User: The target is a ThiS family protein from Planctomycetaceae.

Target sequence: MKIKVEYTAQVKKAAGTGAEEYDVSPGSTLQDLVKQVAESHSTALKPLLFPDSEALHPSILLFVSNEQVLWEEPLTLEPHQVVTILSPISGG

Starting nanobody (VHH), numbered sequentially along the chain: QVQLQESGGGSVQAGGSLKLSCAASGRTSDIFAMGWFRQAPGQDREFVATISRSGRPYYADSVKGRFTISRDNAKNTGYLQMNSLKPEDTAVYYCAAIVAVDDSLSNLEIYWGQGTQVTVSS

Model: None of these binders has been made or tested, so all structures and binding effects are predictions.

User: With T50->P, R56->I, L105->R and S106->G, does the binder attach better than the starting template?

Model: No, it is predicted to attach far less well. In the template, binder T50 hydrogen-bonds to target Q68, R56 forms a salt bridge with target E67, L105 rests on target S65, and S106 makes a backbone hydrogen bond with target E6. The variant has no reliable pose. Removing polar partners may hurt, but no single substitution can be blamed.

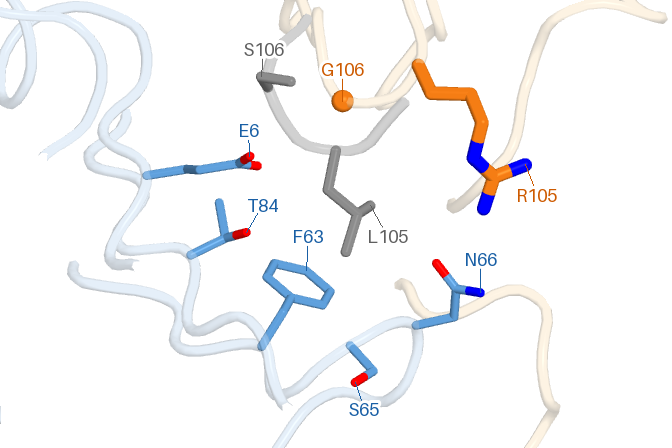
L105->R and S106->G laid onto the template's pose, with old side chains gray, new ones orange, and target residues including E6 and S65 blue. Each close-up shows one of several predicted models, with close polar atoms joined by dashes; the text follows the consensus of the predictions, so the two can differ.

User: Summarise the binding consequence of R53->K, S54->N and I110->P.

Model: Predicted binding is about unaltered, so the template stays. Binder positions 53 and 54 in CDR2 make no lasting contact before or after. In CDR3, I110 lies against target L86 and P88, whereas proline meets A9 and P88. Binder I98 picks up target L86, which may compensate.

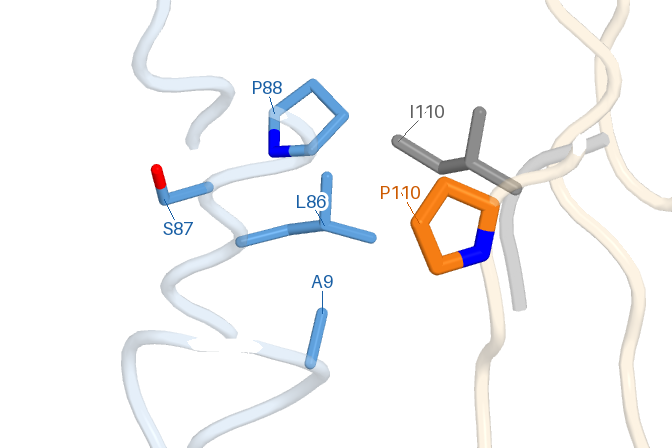
I110->P beside target A9, L86 and P88.

User: Does the variant with R56->P, L105->Y and I110->Y hold on more tightly?

Model: Seemingly not; its modelled grip loosens greatly. Proline cannot reproduce binder R56's salt bridge to target E67, and bulkier tyrosines replace the side chains facing target S65, L86 and P88. Lost charge, backbone strain or crowding could each contribute, but the pose is too uncertain to tell.

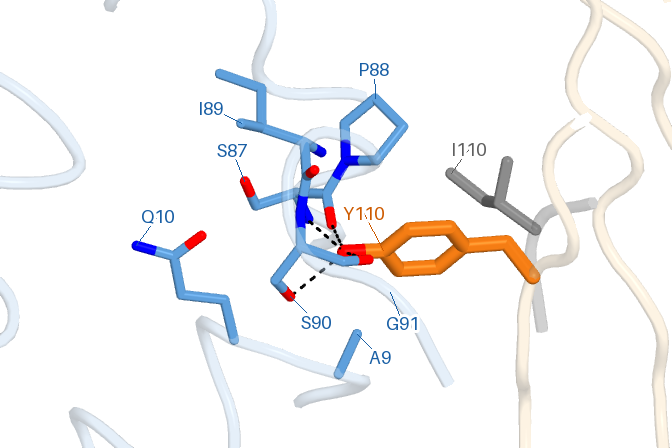
I110->Y near target A9, Q10, P88 and I89.

User: After just R53->K and I110->P, does the binder attach better?

Model: No, it is expected to attach about as before, so omitting S54->N matters little. Binder position 53 remains out of contact. P110 keeps target L86 but gives up P88, while binder R45 reaches P88 and I98 reaches L86. Binder K64 loses its salt bridge to target E73, and L108 leaves target L86. The gains and losses appear to balance, and the template stays.

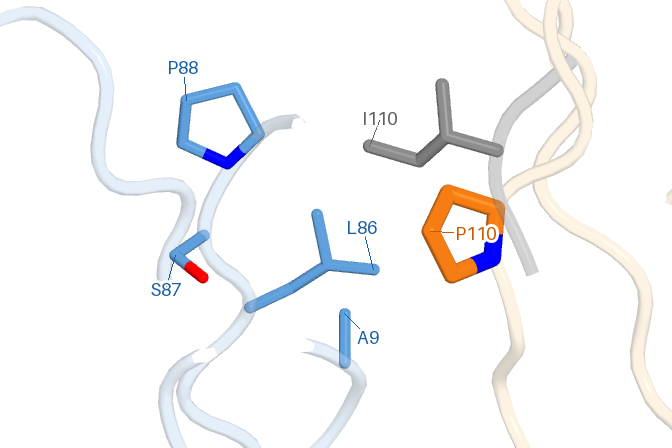
I110->P with target A9, L86, S87 and P88.

User: What is the binding consequence of T50->R with L108->N?

Model: Greatly reduced binding is predicted, with no dependable pose. A long, charged arginine replaces the small threonine that bonds to target Q68, and polar asparagine replaces the leucine covering target T8 and L86. Crowding and lost hydrophobic contact are both plausible causes.

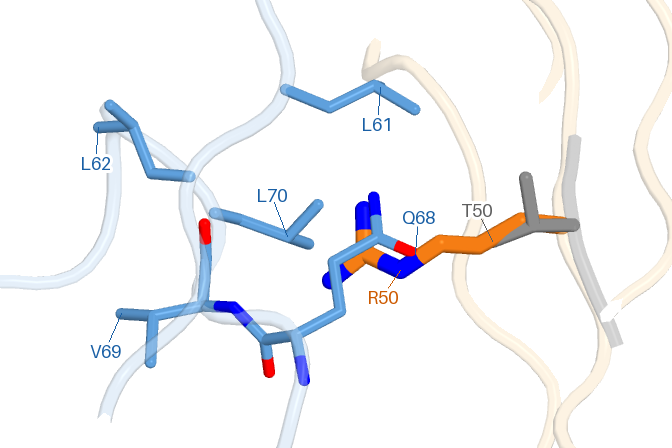
T50->R laid onto the template's pose, near target L61, Q68 and L70.

User: Does pairing T50->R with S106->N give a tighter hold?

Model: Seemingly not; the computed grip is again far looser. The template's hydrogen bonds from these positions to target Q68 and E6 cannot be followed, because the variant's placement is uncertain. Arginine at binder position 50, shared with the previous variant, is the natural suspect, though neither isolates it.

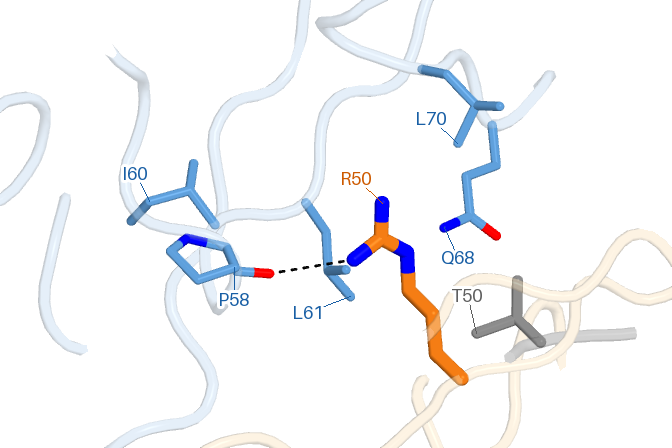
T50->R among target P58, L61, Q68 and L70.

User: Is attachment better after F32->Y, Y58->V, I98->P and S106->K?

Model: No, the binder is predicted to attach less well. In the template, F32 sits on target F63 and N66, while Y58 hydrogen-bonds to target E67 and lies over Q68 and L70. Binder I98 grazes target L61, F63 and L86, and S106 bonds to target E6. Valine lacks tyrosine's reach and proline restricts the backbone, but without a trustworthy pose the cause remains open.

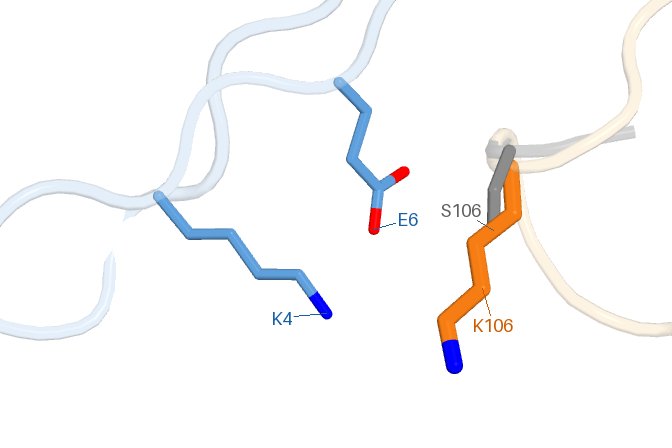
S106->K near target K4 and E6.

User: Summarise what R56->K, S106->A and N107->D do to binding.

Model: Enhanced binding is predicted, and this variant becomes the template. The contacts do not explain it. Binder K56 keeps the positive charge but only brushes target E67, where arginine forms a salt bridge. A106 loses the hydrogen bond to target E6 and hardly touches it, and position 107 has no stable contact as either residue.

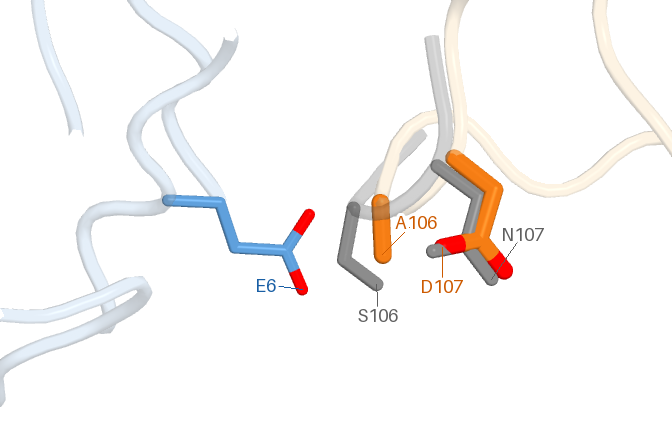
S106->A and N107->D with target E6.

User: Does the variant with T50->I, Y58->I and Y59->F grip more tightly?

Model: Seemingly not; its predicted grip loosens sharply, and no clear pose emerges. Each substitution removes a hydroxyl. Binder Y59 only skims target L70, but T50 and Y58 hydrogen-bond to target Q68 and E67. Isoleucine side chains cannot do that, suggesting that this target loop prefers polar partners.

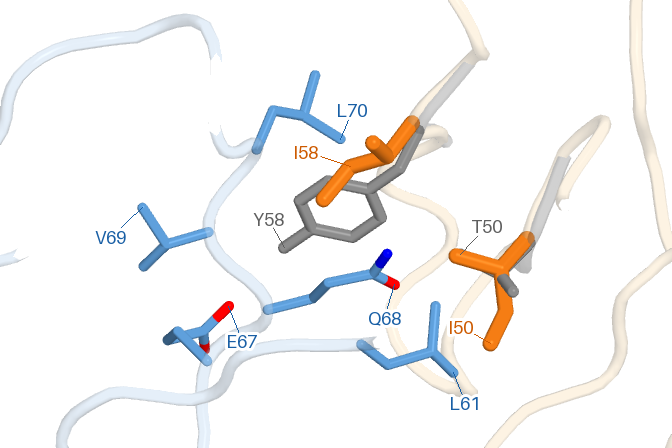
Y58->I and T50->I laid onto the template's pose, beside target E67, Q68 and L70.

User: With T50->V and L105->G, does the binder attach better?

Model: No, it is modelled as attaching less well, with an uncertain pose. Valine resembles threonine in shape but lacks the hydroxyl for bonding to target Q68. Glycine removes the leucine side chain that rests on target N66 in this template, and may make CDR3 more flexible. Either substitution could be responsible.

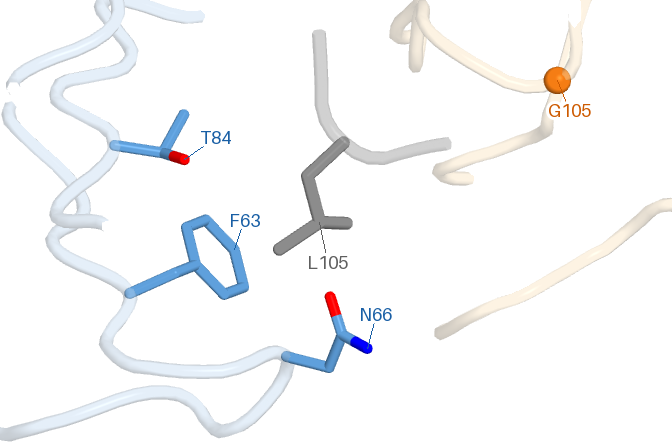
L105->G laid onto the template's pose, near target F63, N66 and T84.

User: What consequence do Y58->K and L108->G have for binding?

Model: Computed binding is essentially unaltered, and neither is kept. Binder K58 loses tyrosine's hydrogen bond to target E67, but still lies along Q68 and L70 and forms a salt bridge with E73. G108 gives up target L86 and merely grazes T8.

Elsewhere, binder T50 and A106 settle against target Q68 and E6, while binder D61, K64 and L105 lose target E72, E73 and N66, respectively. A long side chain with a polar tip seems able to stand in for the tyrosine.

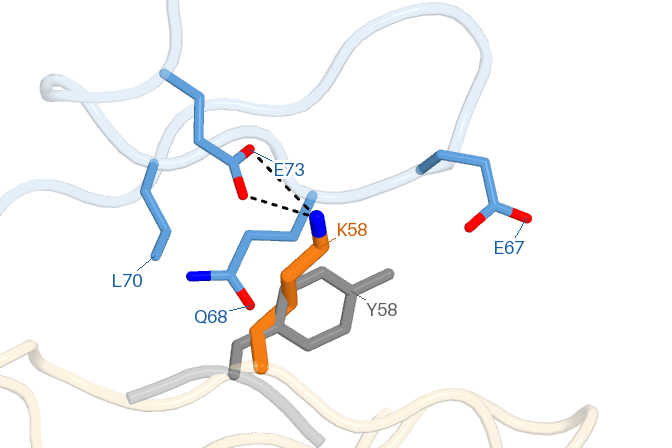
Y58->K with target E67, Q68, L70 and E73.

User: Do Y59->L and I110->V make the binder hold on more tightly?

Model: Seemingly yes, by prediction, and this is the new template. Binder position 59 has only a glancing contact with target L70 either way. I110 meets only target P88 in the outgoing template, whereas V110 meets both L86 and P88. The smaller branched side chain may fit this hydrophobic patch better, though its effect cannot be separated from that of Y59->L.

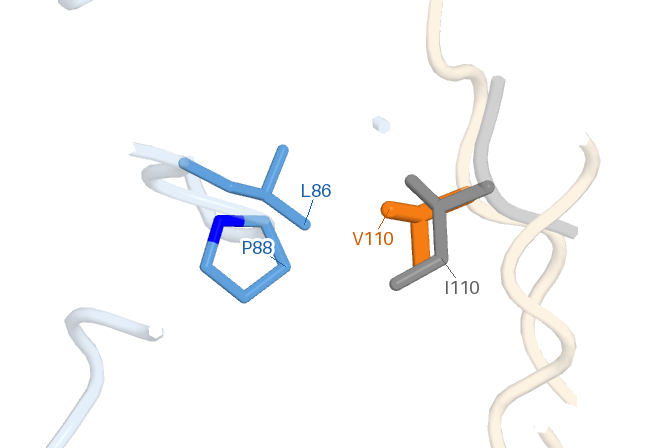
I110->V beside target L86 and P88.

User: Does it attach better after S52->N and V101->E?

Model: Yes, it is predicted to attach better, and both substitutions join the template. Binder S52 has no regular contact, while the longer asparagine just reaches target E67. Position 101 stays off the target as valine or glutamate. So faint a change in contacts leaves the gain unexplained.

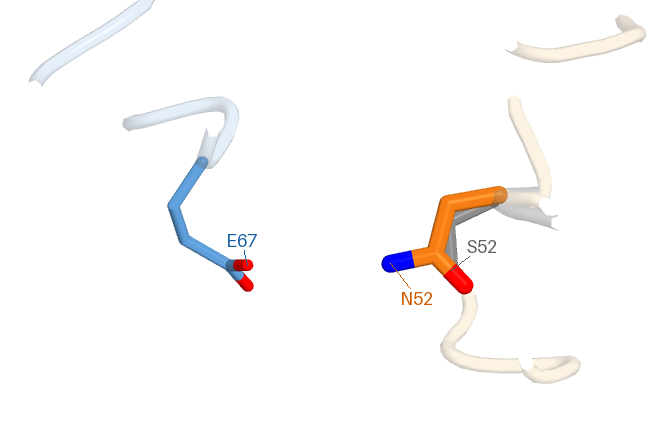
S52->N near target E67.

User: Summarise the binding effect of A33->L, A100->L, D102->G and Y111->W.

Model: Predicted binding is enhanced, and all four pass into the template. In CDR1, A33 has no steady partner, whereas leucine reaches the ring of target F63. The other three positions make no lasting contact before or after. Binder L108 also shifts from target T8 to F63, S104 gains a hydrogen bond to target E6, and W112 leaves target I89. Better hydrophobic cover of F63 is a plausible reason, although the other substitutions may help by reshaping CDR3.

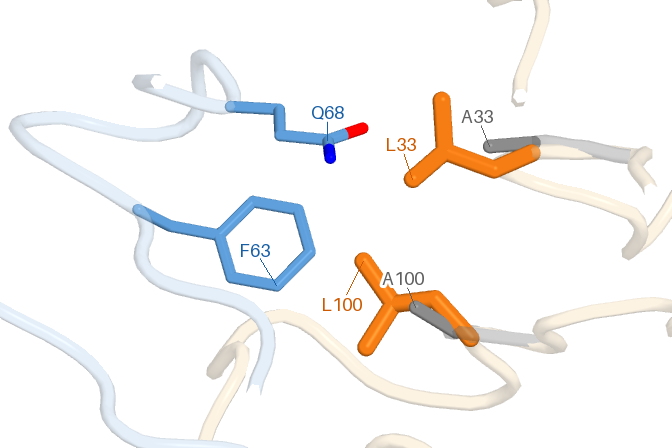
A33->L and A100->L with target F63 and Q68.

User: Does the variant with F32->L and L33->Q hold the target more tightly?

Model: Seemingly not; its expected grip is much looser. Binder F32 presses against target F63, which leucine scarcely reaches. Q33 still contacts F63 and adds a hydrogen bond to target Q68, but binder W112 loses its bond to the backbone of target P88. The new polar contact apparently cannot make up for that loss and the thinner hydrophobic cover of F63.

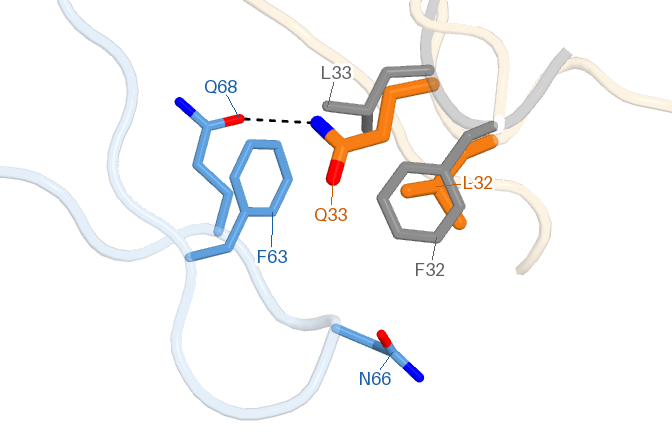
L33->Q and F32->L beside target F63, N66 and Q68.

User: Is attachment better with D30->G and D103->E?

Model: No, predicted attachment is about as before, so the template stands. Neither binder position engages the target steadily with its old or new residue, which fits the lack of effect.

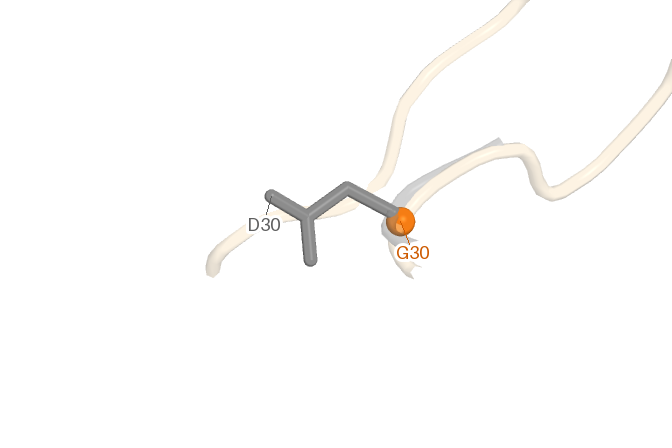
D30->G, with no target residue close enough to be drawn.

User: What is the binding consequence of L33->Q, L59->T and L108->F?

Model: Reduced binding is predicted, and the template is retained. Binder Q33 again keeps target F63 and bonds to Q68, while position 59 still only skims target L70. Position 108 moves from target F63 to T8 and L86, and binder V110 loses L86, perhaps displaced by the larger ring. Both variants carrying Q33 fare worse, hinting that F63 prefers a nonpolar neighbour, though neither isolates that substitution.

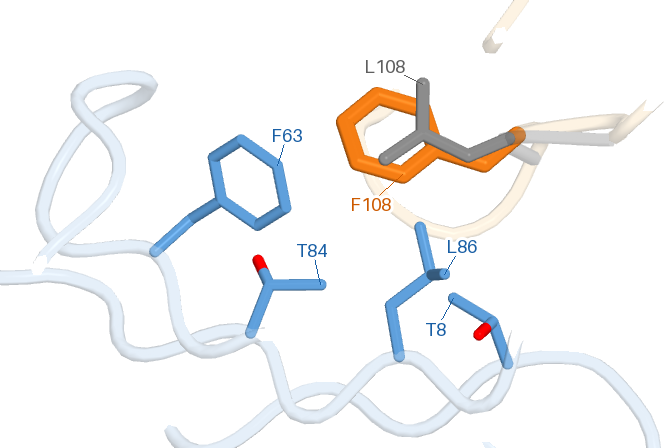
L108->F among target T8, F63, T84 and L86.

User: Which design is best overall?

Model: The current template, which is predicted to bind far better than the start. It carries A33->L, S52->N, R56->K, Y59->L, A100->L, V101->E, D102->G, S106->A, N107->D, I110->V and Y111->W.

Its sequence is: QVQLQESGGGSVQAGGSLKLSCAASGRTSDIFLMGWFRQAPGQDREFVATINRSGKPYLADSVKGRFTISRDNAKNTGYLQMNSLKPEDTAVYYCAAIVLEGDSLADLEVWWGQGTQVTVSS

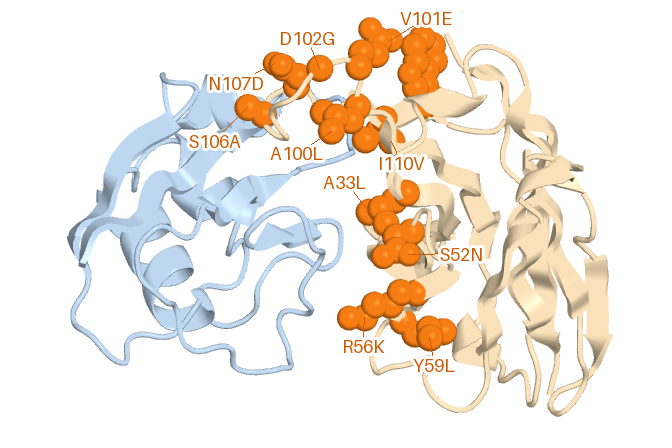
The whole final complex, with the target pale blue, the binder pale orange, and side chains that differ from the start as orange spheres.

User: What does this target want from a binder?

Model: The predictions favor hydrophobic cover over the target's strands. Binder F32, L33, L105 and L108 surround target F63, while I98 and a compact V110 cover target L86. The framework extends this surface, with F37 on target L61 and P88, F47 on L61 and L70, and W112 on P88. These framework positions are never varied, so their importance is inferred from contacts alone.

Along the target's loops, the predictions favor polar partners: a small threonine at binder position 50 for target Q68, and a long side chain with a polar tip at 58, either tyrosine or apparently lysine. In the final design, binder K56 and K64 form salt bridges with target E67 and E73, and S104 hydrogen-bonds to target E6 on a strand.

The predictions argue against replacing binder T50, placing valine or isoleucine at 58, or making the neighbours of target F63 smaller or more polar, even for an extra hydrogen bond. Each warning rests on combined substitutions, so it describes a pattern across variants and does not establish the effect of any one residue.